# Nanobody variants against the ribonuclease P protein

The target is the protein component of ribonuclease P from Pseudomonadota.

Target sequence: MHKADEFSSVFVFRKVRLGKYFKLHYKPNGLELSRLGFMVSKKVHKRANQRNYIKRTIREYFRTHQDSWLPIDLIVRAQRHFDQRQLEQVLAELEQLCAKFKELNAAQNSRSANSLLSTLP

Starting nanobody, numbered sequentially like the target: QLQLVESGGGLVQAGGSLRLSCTASGSIYDAGWFRQGPGKEREFVAYIDDDDGEAYYADSVKGRFTISRDNAKNTLYLQMNSLKSEDTAVYYCAARYKVGNELELVWGKGTRVTVSS

Modelled complex:
């Protein structure tokens, strides 16, 4: 995919949830599993090991929670540095922002149940 | 609800220049310009990021078009130089604005640019 096509896809077709530490770009993907991407620039932290800590924190949260979500393509952009001292706040923010994905899953399941209860179109 | 109003479109000869403006009724985050030529699908033209202000361009316009913004005026610009007949299109601005914890996308109505030979 061309770089221009990537920006068009991110800008036009993904919704964005905004928090203090993260900006989440997401789109339902119609698959069985969610997919994760990162944006953690040097502006967030100049040291690579600190950026890797941020990525690992996001990856672990995704791995342990995505089963409850509607399958989405998710890009997590870090906006602010954090370390272990802010981890509780960071995880609370991730929970708050990702609650939408649980809501979407519940709404999908409700529509599916109602469709099964329908007799014919 | 945020509104976007484009202006600056018109008729221009090939090789000429034109500056499009897009004024938002409030603060915006990231933004871009798109266009739709006759009988074609809408295509990406330029994008400007709200985090670092970096600009990105479609290959077909790189080096000729410049996106910029004036946050104090809530205005997005597209400077179009060395225009070609292939640039004839309706140009749309699009931007995200904050609604609660979400950024929502809004589109302008478009402004027509016609490049004559």
């Amino acid at each position: 995919m061309h770089k221009a096509d990537e920006f068009s896809s991110v800008f036009v077709f993904r919704k964005v949830r905004l928090g203090k530490y993260f900006k989440l770009h997401y789109k339902p993907n119609g698959l069985e599993l969610s997919r994760l991407g990162f944006m953690v620039s040097k502006k967030v932290h100049k040291r690579a090991n600190q950026r890797n800590y941020i990525k690992r924190t996001i990856r672990e949260y995704f791995r342990t929670h995505q089963d409850s979500w509607l399958p989405i393509d998710l890009i997590v952009r870090a906006q602010r540095h954090f370390d272990q001292r802010q981890l509780e706040q960071v995880l609370a923010e991730l929970e708050q922002l990702c609650a939408k994905f649980k809501e979407l899953n519940a709404a999908q399941n409700s529509r599916s149940a109602n469709s099964l209860l329908s007799t014919l179109p | 609800q945020l509104q976007l109003v484009e202006s600056g479109g018109g008729l221009v000869q090939a090789g000429g220049s034109l500056r499009l403006s897009c004024t938002a009724s409030g603060s915006i985050y990231d933004a871009g310009w798109f266009r739709q030529g006759p009988g074609k699908e809408r295509e990406f033209v330029a994008y400007i990021d709200d985090d670092d202000g970096e600009a990105y361009y479609a290959d077909s316009v790189k080096g000729r078009f410049t996106i910029s913004r004036d946050n104090a005026k809530n205005t997005l610009y597209l400077q179009m130089n060395s225009l070609k007949s292939e640039d004839t299109a309706v140009y749309y601005c699009a931007a995200r604005y904050k609604v609660g914890n979400e950024l929502e996308l809004v589109w302008g109505k478009g402004t027509r640019v016609t490049v004559s030979s």

All structures and effects on binding described here are computed predictions, and none has been tested experimentally.

## The N-terminal helix and the face of the sheet

Round 1 makes the change Y56L, which scores far below the starting design, our first template. The binder's Y56 lies just past CDR2, the second binding loop, and rests against K3 in the target's N-terminal helix. With leucine, the nanobody cannot be placed reliably on the target. Leucine is still hydrophobic, but its branched shape may be a poor substitute for a flat ring.

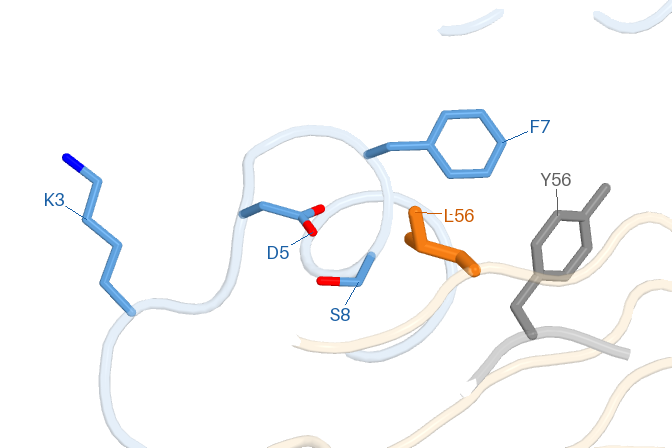
Y56L near target K3, F7 and S8, with the old side chain in gray, the new one in orange and target residues in blue. Dashes in these pictures mark polar contacts in a single prediction; the text counts only contacts that most of the models share.

In round 2, D50E scores below the template. The binder's D50, one of a run of aspartates in CDR2, forms a salt bridge with K23 on a target strand. Glutamate keeps the charge and adds one methylene group, yet the modeled complex becomes uncertain. Length or local loop geometry presumably matters here as well as charge.

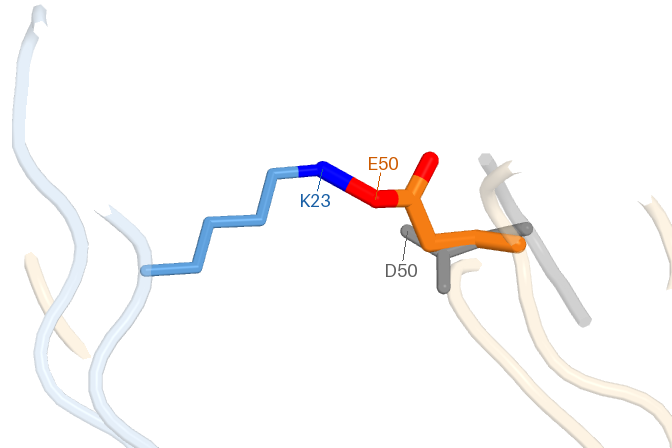
The binder's D50E change beside target K23.

L103M, in round 3, scores below the template. The binder's L103 sits in CDR3, the third binding loop, where it lies against target V16 and shares a backbone hydrogen bond with it, as neighboring strands do. The variant has no dependable binding geometry. Methionine offers the same backbone groups, so the cost may come from its longer, more flexible side chain.

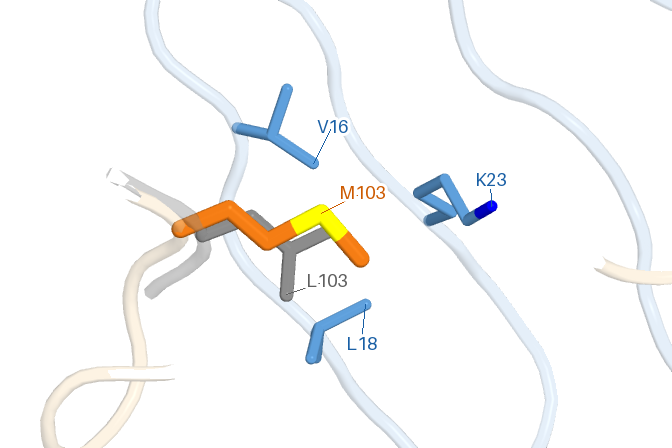
L103M with target V16, L18 and K23.

Round 4 combines A94I/E102Y and scores below the template. At the base of CDR3, binder A94 touches target F11, while farther along the loop E102 lies against target R17 and forms a salt bridge with it. Isoleucine could crowd the first site, and tyrosine removes the charge from the second. The new contacts are uncertain, and the two effects cannot be separated.

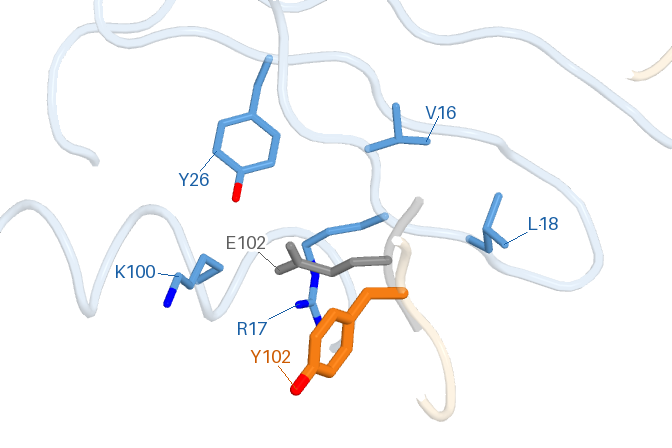
E102Y among target V16, R17, L18 and Y26.

With L103F, round 5 scores far below the template. A rigid aromatic ring replaces the binder leucine that meets target V16, and no clear arrangement of the complex emerges. The drop is larger than with methionine, which suggests that bulk is hard to accommodate where the two backbones approach closely.

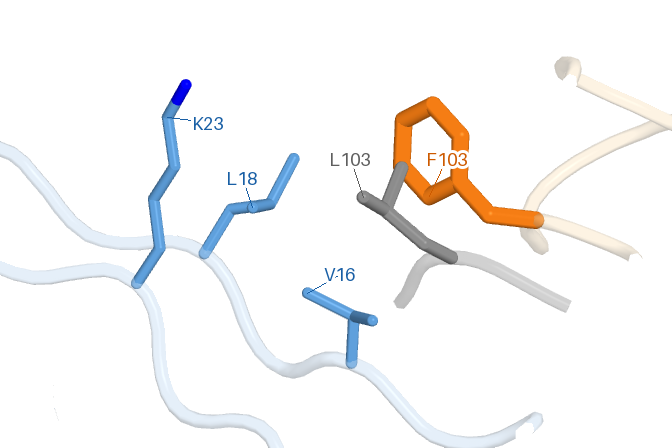
L103F alongside target V16, L18 and K23.

Round 6 tries D49E, and the variant scores far below the template. In CDR2, binder D49 pairs with the positive charge of R77 on a target strand. Where the glutamate would settle is unresolved, but its extra length may disturb this tightly clustered acidic loop. As at position 50, preserving charge does not make a change harmless.

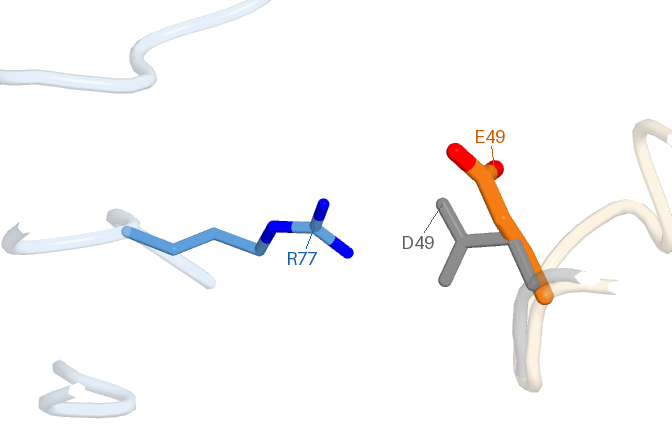
D49E near target R77, with the variant superimposed on the template's pose.

L103W scores far below the template in round 7. Tryptophan is larger still than phenylalanine, and the prediction is too uncertain to show whether the binder's contacts with target V16 survive. Taken together, the three replacements suggest that position 103 depends on leucine's size and shape more than on hydrophobicity alone.

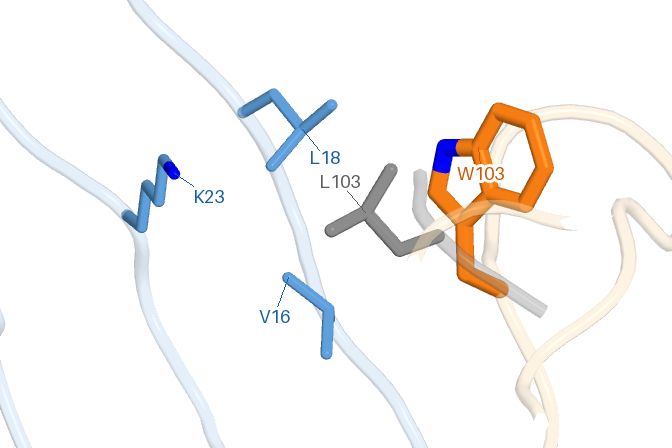
L103W next to target V16, L18 and K23.

## Around target F11 and R17

The pair K98W/L105M in round 8 scores far below the template. Both positions are in the binder's CDR3, with K98 leaning on target L18 and L105 on target F11. Lysine can make such a contact because much of its side chain is hydrocarbon. Either tryptophan's width or methionine's altered shape might spoil the fit, but without a trustworthy complex the cause stays open.

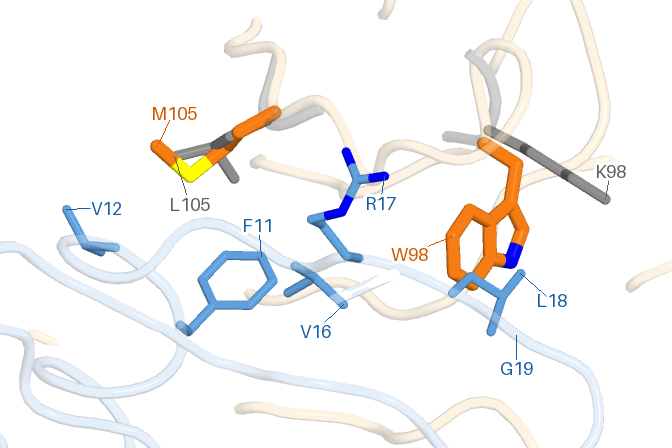
K98W/L105M overlaid on the template's pose, near target F11, V12, V16 and L18.

Round 9, A94I/R96V, scores below the template. The binder's R96 reaches from CDR3 to hydrogen-bond with the backbone of target V10, F11 and R14, and also lies against F11 and V16. Valine has neither that reach nor side-chain donors, and the variant's placement is unclear. A94I, next to target F11, has now appeared in two lower-scoring pairs, but neither isolates its effect.

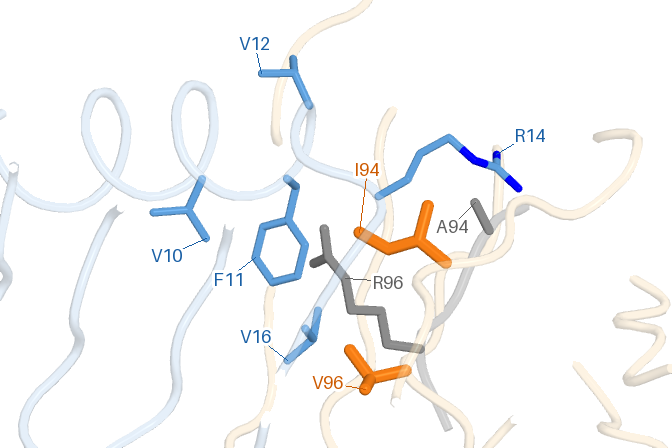
A94I/R96V with target V10, F11, R14 and V16.

In round 10, A31V/E102K scores far below the template. Binder A31, in CDR1, only grazes target F11, whereas binder E102 is the charge partner of target R17. No reliable complex results. Putting lysine opposite arginine plausibly turns attraction into repulsion, although the larger valine could also contribute.

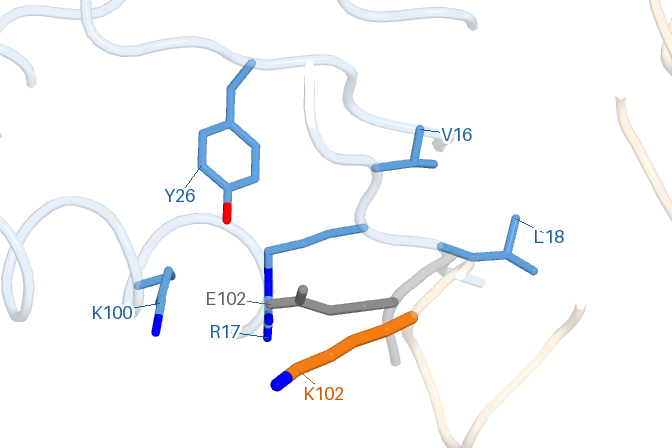
E102K near target R17, Y26 and K100.

Round 11 brings Y56F, which scores about level with the template. The binder's ring loses its hydroxyl and now meets target F7 instead of K3, while binder D51 loses its salt bridge to target K23. Set beside Y56L, this suggests that the aromatic ring matters and the hydroxyl is dispensable. The starting design remains the template.

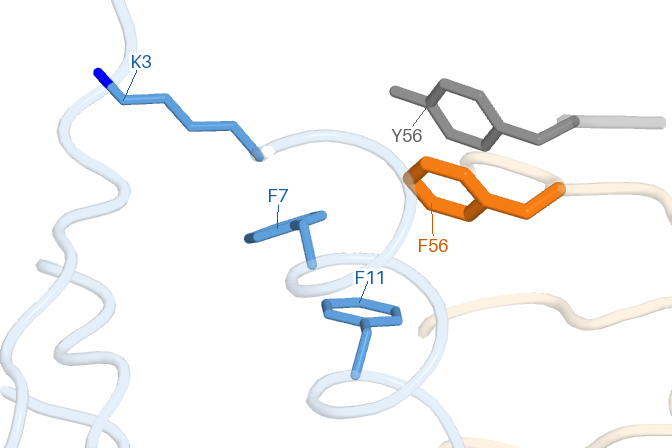
Y56F beside target K3, F7 and F11.

## The strand beside CDR3 and its surroundings

A95V/N101Y, in round 12, scores above the template. Binder position 101 keeps its backbone hydrogen bond with target L18, and the new tyrosine also reaches Q96 and L97 on a target helix. Binder A95 only brushes target F11, and V95 makes no consistent target contact. Elsewhere, binder E102 gains a hydrogen bond to target Y26, while binder D49, Y56 and K98 lose their contacts with target R77, K3 and L18, respectively.

The ring's added contact surface is a plausible source of the gain, but valine could also help by shaping the base of CDR3. Both changes are carried into the new template.

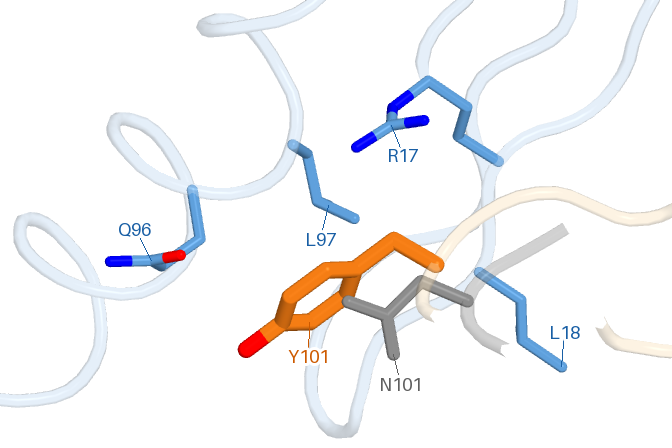
N101Y with target R17, L18, Q96 and L97.

Round 13 applies D52Y/R96S and scores far below this template. Here binder D52 forms a salt bridge with K43 in a target loop, and binder R96 hydrogen-bonds to the backbone of target F11 and R14 while touching F11 and V16. Tyrosine removes the acid, and serine is probably too short to stand in for arginine. The variant cannot be positioned with confidence, and either loss could be responsible.

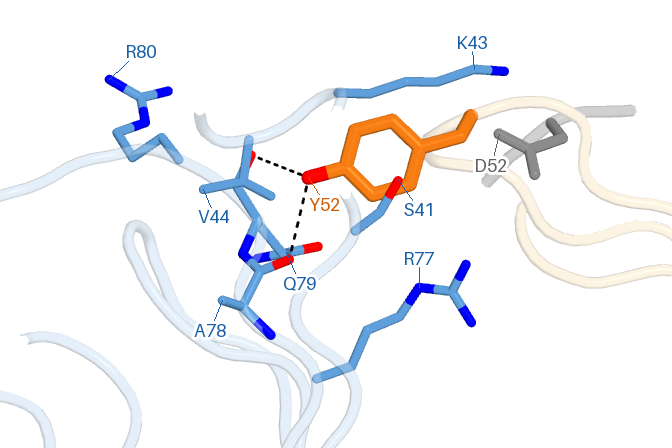
D52Y among target K43, R77, Q79 and R80.

For Y29G/Y101G in round 14, the score falls far below the template's. The binder's Y29, in CDR1, rests on target L18, while its Y101 bonds to that leucine's backbone and touches target Q96 and L97. Glycines remove both rings and give the loops more freedom. Lost surface and added flexibility could each explain why no well-defined complex appears.

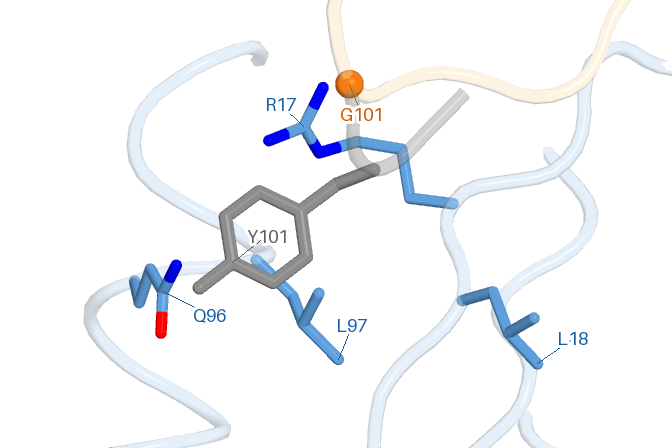
Y101G near target R17, L18, Q96 and L97.

In round 15, E102D scores above the template. The shorter binder side chain still lies against target R17 and keeps the salt bridge, but gives up its contact and hydrogen bond with target Y26. In CDR2, binder D49 and D52 both gain salt bridges to target R77. Aspartate may let the nanobody seat itself a little differently while preserving the charge that tyrosine and lysine remove. D102 joins the template.

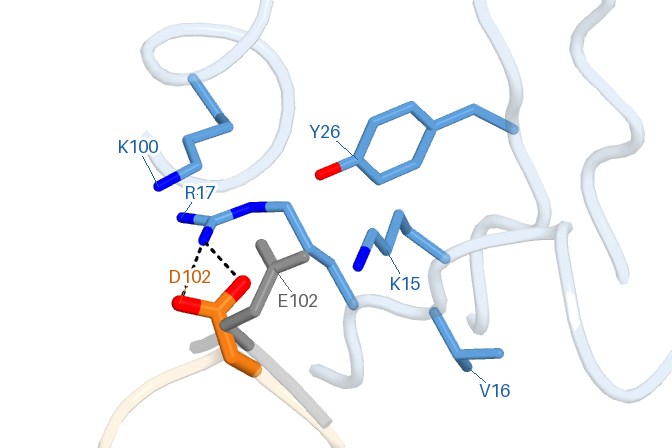
E102D beside target K15, V16, R17 and Y26.

## The helix and loop around F11

R96Y, the change in round 16, scores far below the template. The binder's tyrosine still touches target V16, but loses arginine's contact with F11 and trades the hydrogen bonds to the target backbone at F11 and R14 for bonding at F13. Binder D30 and D49 replace D50 as partners of target K23, binder Y101 meets target R17, and binder D51 no longer lies against target R77.

This single change isolates the value of R96. A hydroxyl probably cannot reproduce the way arginine's guanidinium group engages several backbone carbonyls, and the contacts gained elsewhere do not compensate.

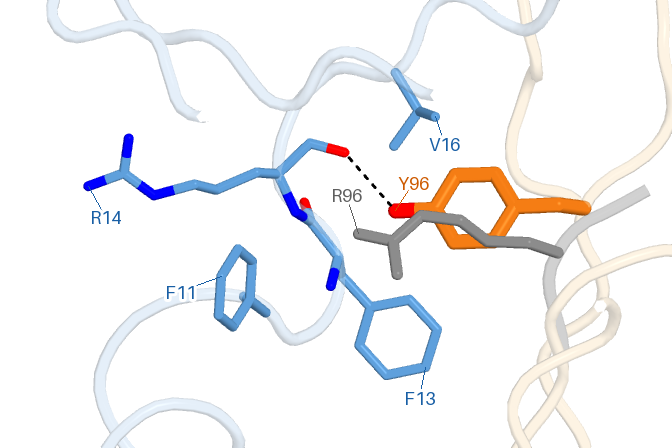
R96Y with target F11, F13, R14 and V16.

Round 17 introduces Y47I, which scores above the template and is kept. Just before CDR2, the binder's tyrosine contacts target F7 and F11, whereas isoleucine contacts S8 and F11. Binder Y56 now settles against target K3 and A4, and binder D30 takes over from D50 in pairing with target K23. The smaller hydrophobic side chain may allow the target helix to sit more comfortably against the nanobody framework.

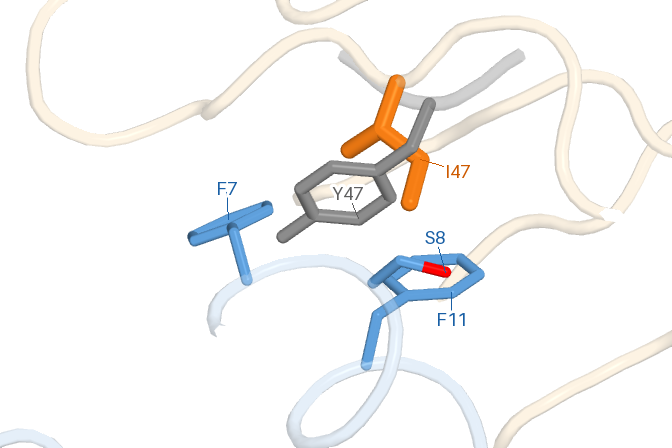
Y47I next to target F7, S8 and F11.

## The interface as a whole

The best design carries Y47I/A95V/N101Y/E102D and scores far above the start, although confidence in its predicted interface is only moderate.

Its sequence: QLQLVESGGGLVQAGGSLRLSCTASGSIYDAGWFRQGPGKEREFVAIIDDDDGEAYYADSVKGRFTISRDNAKNTLYLQMNSLKSEDTAVYYCAVRYKVGYDLELVWGKGTRVTVSS

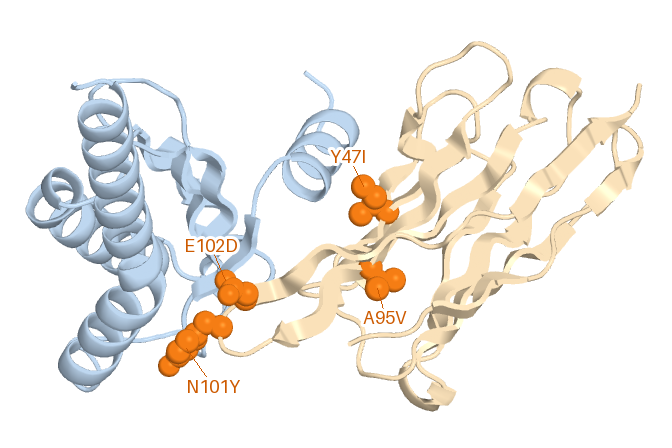
The final complex, with the target in pale blue, the binder in pale orange and side chains that differ from the start as orange spheres.

The predictions favor a closely fitted, largely hydrophobic surface against the target's N-terminal helix. Binder F34, I47, A94 and L105 gather around target F11, while binder F44 and Y56 cover the earlier part of the helix. Isoleucine is preferred to tyrosine at binder position 47, and position 56 does best with an aromatic ring. Arginine is favored at binder position 96, where it reaches the target backbone at the helix's end.

Along the target strand from V16 to L18, the models favor backbone pairing through binder positions 101 and 103. They prefer leucine at 103 and a short acid at 102, facing target R17. Binder Y101 extends the contact onto a neighboring target helix, though its benefit is seen only together with V95. Target K23 and R77 are met by binder aspartates, with aspartate preferred to glutamate at 49 and 50. Individual salt bridges shift between good variants, so the overall charge and shape of this patch may matter more than any one pair.

The changes to avoid in the binder, on these predictions, are aromatic bulk or methionine at 103, longer acids at 49 and 50, leucine at 56 and replacement of R96. Paired changes also argue, less directly, against losing the negative charge at 102, stripping the rings from 29 and 101, or combining W98 with M105.